# Side-chain replacements in a minibinder against a DUF3081 protein

A phenylalanine on one strand of the target, flanked by a tyrosine and a histidine, marks the site addressed here. Nearby, a helix presents both hydrophobic and polar side chains. The target is a DUF3081 family protein from Marinobacterium, possibly a single domain of it, and the binder has 94 residues.

Target sequence: MEHRFSVVSALKAFNRITQRGEKGAEGHVLDGVTARAEYDGYTVSMTDGRVTLYIYFHNKYKFDFERSADLDRFMETLERLSE

Starting binder: EEVVEKLKYKASMGNFYSVYFKSGRYRLTIFLKRNGKIVGEITIEFRAEDMGKLADIFEEEAKKVKNEKELEKAMEGMLDILLLMMIREVKRNQ

The predicted pose of the binder on its target:
């Protein structure tokens, strides 16, 4: 279904990564996903090195990716981290 | 110990929020406002690791809104609060 993504699930994954993940210079890392707060104070991001998800104020978001297969794998990882 | 600034965020539904952090716990107070008057308040205490559970609670409460457009507005406000709290938690741990 085209409605599999939700900002709620993404924020749950973000919380888990930042609370349970290993802290590094670029943010917290868990299961190959790096989560960080962006410098603007209103944006968070998560990336697996191939796909980056930005979550903005007012329930806006953006995926940055090259291949849909990369996005599919990234989405599966986020769903698992959000459980 | 540490006091997080109160967020005077007015969601599209007219609610105000206050976020306080002390001794590893957050306290979120939501002031329910109707016709310019505060008619109720809800206080929730939680740890940073529990923000995911709070997201679930917010989503379940928002689903009680039967109009799809009203649901989107309710979720927008709740998610803005979560986003701000998560950003501050990350910065607090820096």

All structures and outcomes are computed, so each verdict reflects a modelled interface and no laboratory measurement. Each variant is built on the best design so far, the incumbent, and compared with it.

In the starting model, binder helix 2 runs across the site, with Asp80, Leu83 and Leu84 around target Phe57. Binder helix 1 lies along target Val8, Lys12, Asn15 and Gln19.

## Strand 2 and the two binder helices

Val19→Leu is predicted to be tolerated. Neither side chain on binder strand 2 keeps contact with the target, although binder Leu79 newly meets target Asn59. The starting design remains the incumbent.

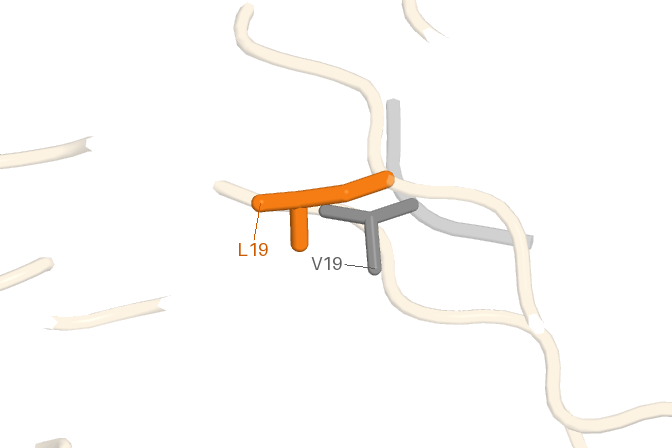
Val19→Leu, old side chain in gray and new in orange, with no target residue (blue in other close-ups) near enough to draw. In every panel, a dashed line is a polar contact in that particular model; the text goes by what most predictions agree on, which may be fewer bonds.

Glu49→Leu + Val90→Ile is predicted to be severely damaging and is discarded. Originally, Glu49 in helix 1 rests against target Gln19, and Val90 in helix 2 against target Phe14, Thr18 and Ala37. The variant cannot be placed reliably on the target, so its contacts are unknown and neither replacement can be singled out.

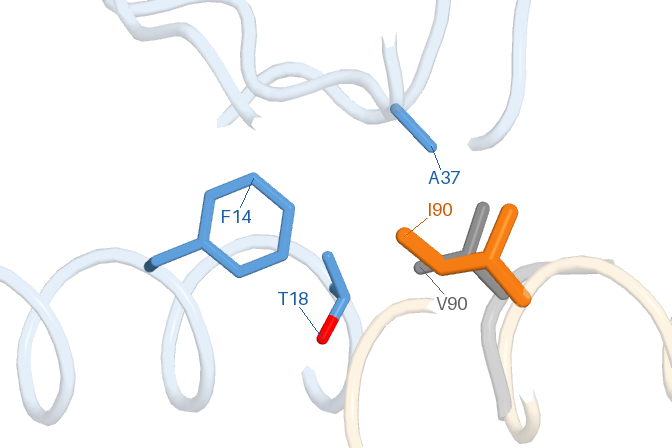
Val90→Ile beside target Phe14, Thr18 and Ala37.

Met78→Phe leaves predicted affinity essentially unchanged and is not retained. This helix 2 position engages the target with neither side chain, and the accompanying loss of contact between binder Val90 and target Ala37 has no evident cost.

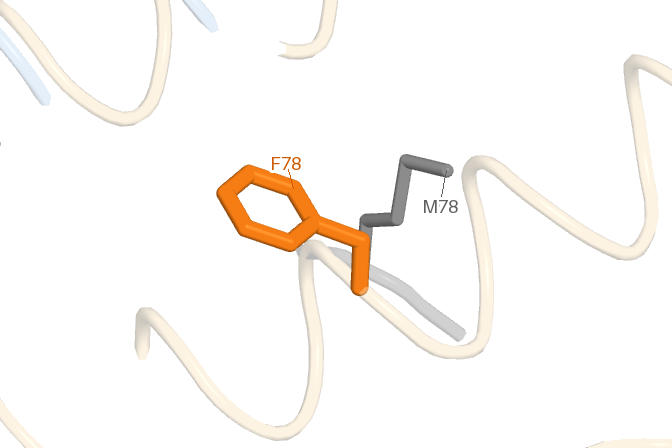
Met78→Phe, with no target residue in drawing range.

Gly52→Leu is expected to reduce affinity sharply and is dropped. The backbone of Gly52, in helix 1, hydrogen-bonds to target Asn15. Leucine instead presses against target Lys12 and Asn15, and the backbone bonds from both binder Ala48 and position 52 disappear. Binder Glu49 loses target Gln19, while Glu59 gains a salt bridge to target Lys12. The helices probably approach too closely here to admit a bulky side chain.

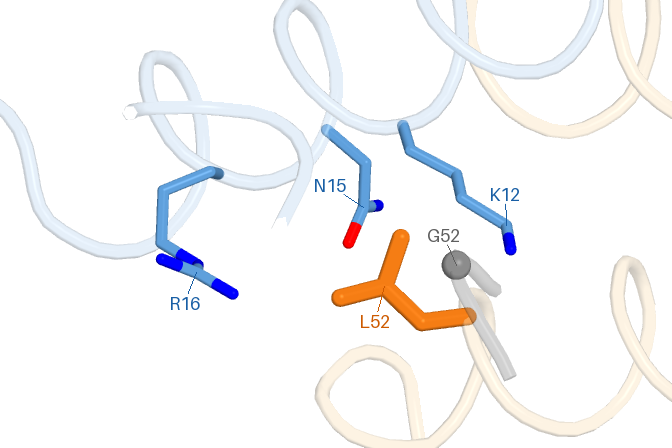
Gly52→Leu beside target Lys12, Asn15 and Arg16.

## The sheet and loop behind the interface

Val19→Leu + Glu41→Lys comes out ahead in the prediction and becomes the incumbent. Neither strand position holds a target contact before or after. Elsewhere, binder Leu79 gains target Asn59 and binder Glu49 loses target Gln19. Because Leu19 alone is neutral, the charge reversal on strand 4 or the combination is probably responsible, but the contacts do not reveal how.

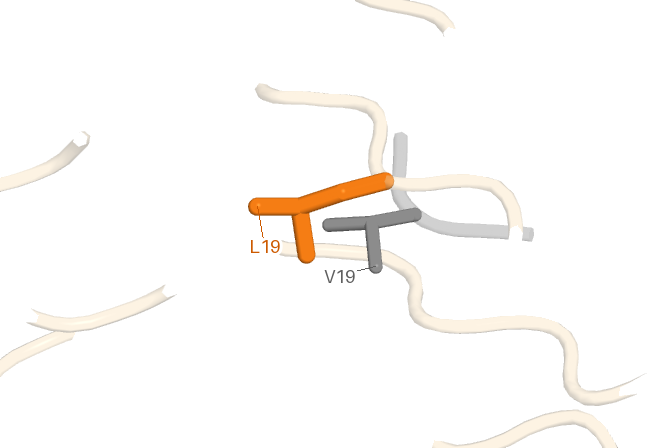
Val19→Leu in the paired variant, too far from the target for any of its residues to appear.

With Lys66→Phe, predicted affinity increases, and the replacement is carried forward. This loop residue stays clear of the target, yet the interface shifts. Binder Glu49 regains target Gln19, the Met51 backbone bonds to target Asn15, and Ala55 replaces Glu59 against target Val8. Binder Asp56 loses its close packing with target Lys12, and Glu76 its hydrogen bond to target His58. The benefit may come indirectly, from a change in how the helices sit.

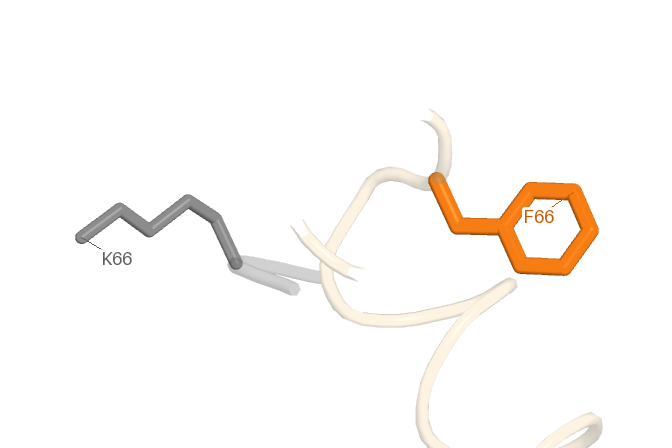
Lys66→Phe, with the old binder overlaid on the new pose and no target residue nearby.

Asn67→Gln ranks level with the incumbent and is set aside. Lengthening this loop amide brings no target contact and changes none elsewhere.

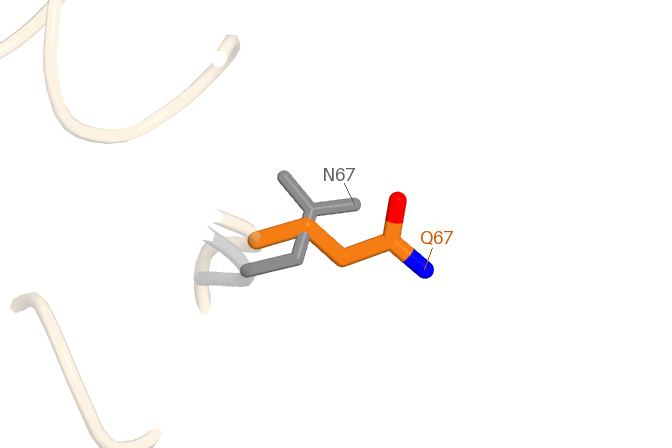
Asn67→Gln, with no target residue close enough to show.

Lys37→Glu is predicted to be neutral and is not adopted. Both side chains on strand 4 lie away from the target, which may explain why reversing the charge matters so little.

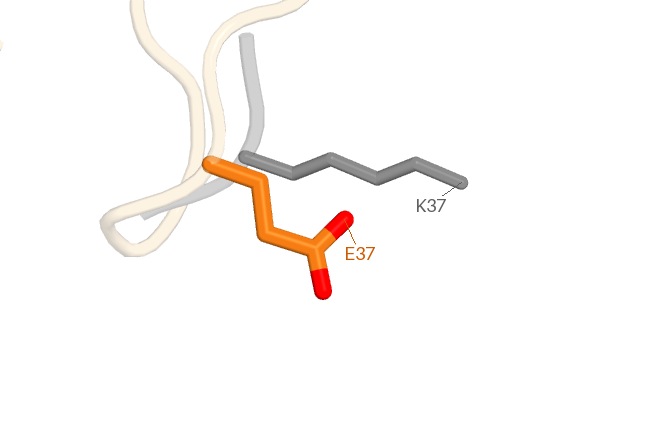
Lys37→Glu, with the target out of drawing range.

## The hydrophobic center and the strand behind it

Met85→Ile + Met86→Leu is predicted to be tolerated, leaving the incumbent in place. Position 85 has no lasting target partner in either form. Leu86 covers the same target residues as methionine, namely Leu11, Phe14 and Asn15, although binder Ala55 loses target Val8. This largely hydrophobic patch appears to accept either nonpolar side chain.

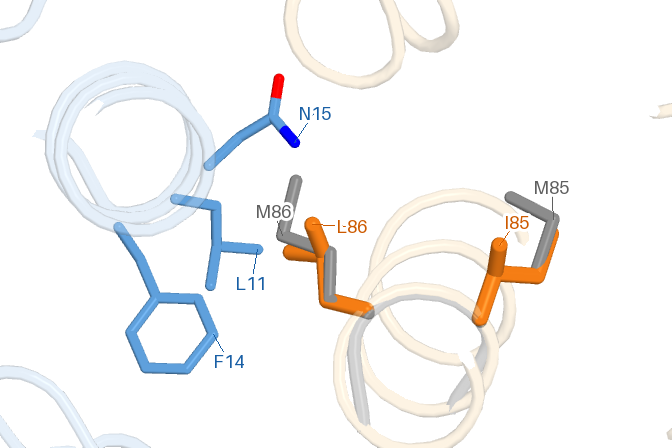
Met86→Leu and Met85→Ile near target Leu11, Phe14 and Asn15.

Leu83→Arg + Val90→Leu ranks about the same and is not kept. Leu83 sits against target Val44, Tyr56 and Phe57. Arginine lies along target Val44, Ile55 and Phe57 and hydrogen-bonds to the backbone of target Tyr42 and Tyr56, so its long stem plausibly stands in for leucine while its charged tip finds polar partners. Leu90 keeps valine's contacts with target Phe14 and Thr18. Losses elsewhere may offset any gain, as binder Tyr9 leaves target Phe57 and binder Asp80 loosens its hold on target His58.

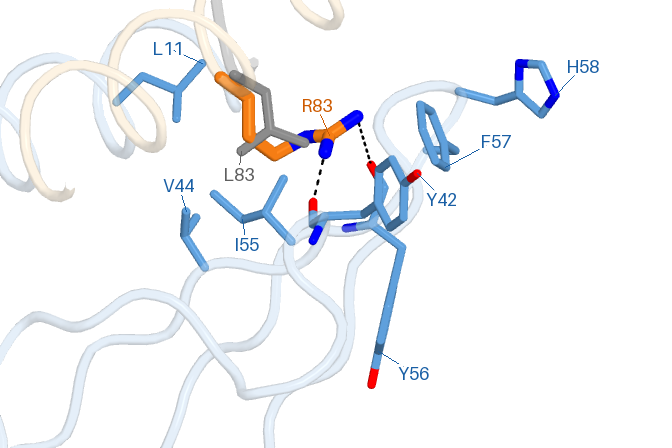
Leu83→Arg among target residues including Tyr42, Val44, Ile55, Tyr56 and Phe57.

The binder replacement Asn15→Asp is expected to enhance affinity and joins the incumbent. This strand 2 residue, distinct from target Asn15, has no persistent target contact as either amide or acid. Binder Glu49 loses target Gln19 and binder Leu83 loses target Tyr56, so the contacts leave the improvement unexplained.

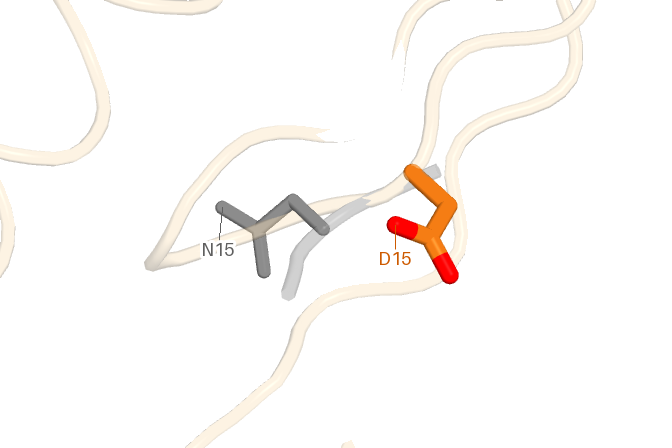
Binder Asn15→Asp, with no target residue near enough to include.

Leu79→Pro ranks far lower and is rejected. Proline touches the same target residues as leucine: Val7, Val8 and Asn59. However, binder Glu76 loses its backbone hydrogen bond to target Asn59, Tyr9 leaves target Phe57, and Ala55 leaves target Val8. New contacts, including binder Leu82 with target Val8 and Leu83 with target Leu11, do not compensate. Proline lacks the amide hydrogen needed for helical bonding and probably distorts helix 2.

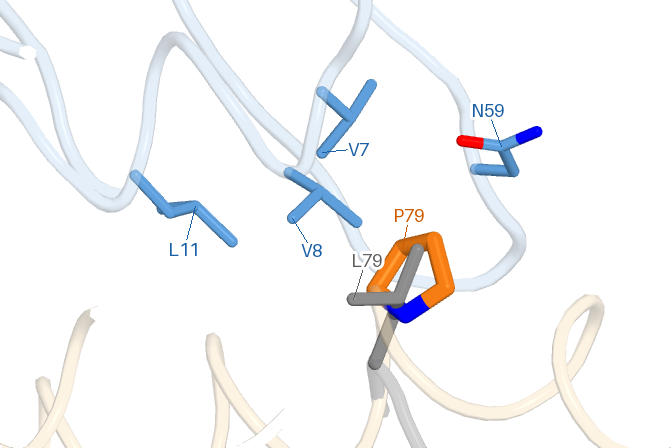
Leu79→Pro beside target Val7, Val8, Leu11 and Asn59.

## The rim and the end of helix 2

Tyr9→Asp + Gln94→Glu comes out behind in the prediction and is not retained. Tyr9, on binder strand 1, leans against target Phe57, whereas aspartate makes no stable contact. The terminal residue only grazes target Lys23 in either form, and binder Glu49 and Glu89 gain contacts with target Gln19. Losing the aromatic ring may contribute, but the replacements are not separated, and the Arg83 variant loses the same contact without a net penalty.

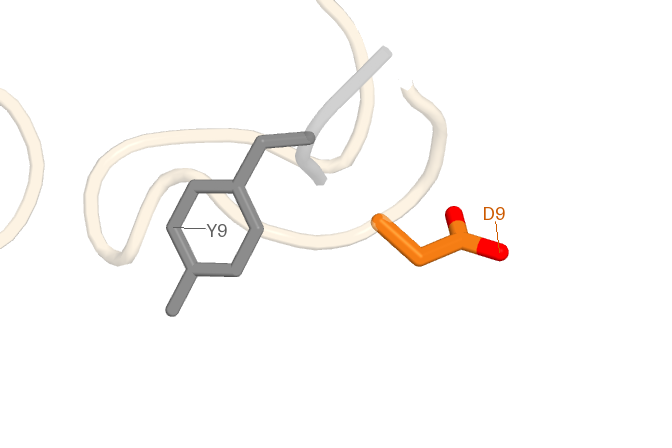
Tyr9→Asp, with the old binder superimposed on the new pose and no target residue drawn.

Asn93→Ser makes no appreciable difference to predicted affinity, and the incumbent stands. Both residues hydrogen-bond to target Lys23 through the binder backbone, which presumably makes the side chain less important.

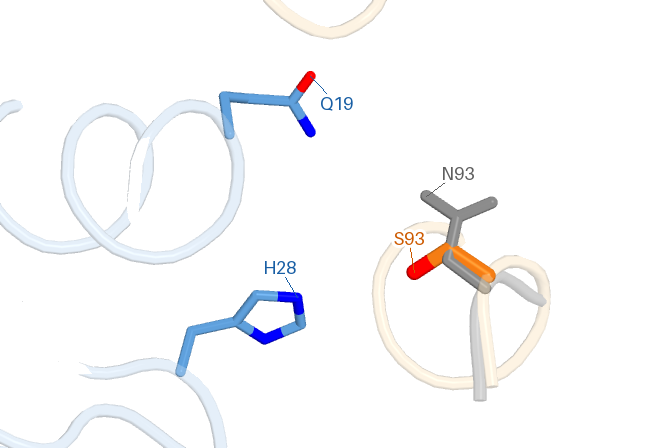
Asn93→Ser near target Gln19 and His28.

Glu89→Arg + Lys91→Arg is predicted to be tolerated but is not carried forward. Glu89 only brushes target Gln19, while Arg89 rests against it and hydrogen-bonds to target Asn15 and Thr18. Lys91 skims target Glu38, Tyr39 and Gly41, while Arg91 bonds to the backbone of Glu38 and Tyr39. Binder Gly52 loses its bond to target Asn15. Exposed hydrogen bonds compete with water, which may explain the lack of net gain.

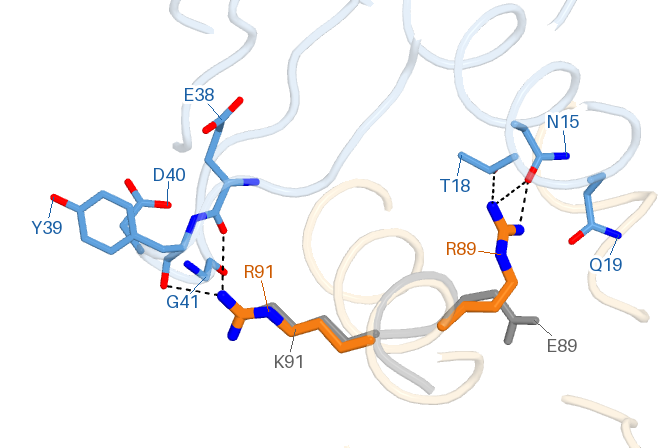
Lys91→Arg and Glu89→Arg with target residues including Asn15, Thr18, Gln19, Glu38 and Tyr39.

Ile87→Asn ranks alongside the incumbent and does not displace it. Isoleucine spans target Ala37, Gly41, Tyr42, Thr43 and Val44, whereas asparagine keeps only Gly41 and Tyr42. Binder Leu83 newly reaches target Leu11 and Ile55, perhaps compensating. Binder Glu76 gains target His58, and both it and Leu79 lose target Asn59.

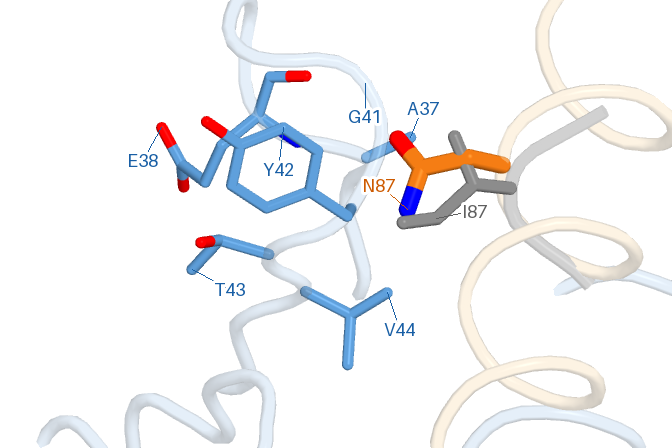
Ile87→Asn beside target Ala37, Glu38, Gly41, Tyr42, Thr43 and Val44.

## The complete interface

The best design carries Asn15→Asp + Val19→Leu + Glu41→Lys + Lys66→Phe. It ranks far higher than the start, with a confidently predicted interface, although none of these replacements directly engages the target.

Final binder: EEVVEKLKYKASMGDFYSLYFKSGRYRLTIFLKRNGKIVGKITIEFRAEDMGKLADIFEEEAKKVFNEKELEKAMEGMLDILLLMMIREVKRNQ

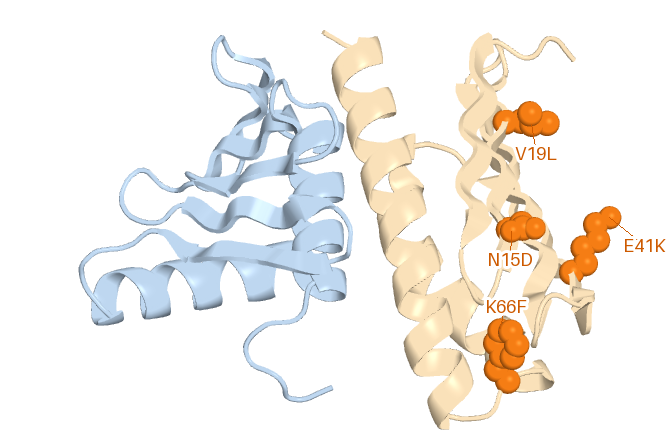
The final complex, with the target pale blue, the binder pale orange and the side chains that differ from the start as orange spheres.

The predictions favor an unbroken, largely hydrophobic helix across this site. Binder Leu79 covers target Val7 and Val8, Leu82 and Met86 meet target Leu11, and Met86 and Val90 meet target Phe14. Binder Leu83, Leu84 and Tyr9 surround target Phe57, with Ile87 against target Tyr42 and Val44. There is some latitude: variants with leucine at 86 or 90, arginine at 83 or asparagine at 87 hold their rank.

At the polar edges, the favored design pairs binder Asp80 with target His58 and binder Asp56 with target Lys12, and keeps glycine at 52, where helix 1 approaches target Asn15. The predictions argue against bulk at 52, proline at 79, and the pairs Leu49 with Ile90 and Asp9 with Glu94. Extra rim hydrogen bonds bring no computed advantage, whereas the sheet and loop behind the interface are worth varying.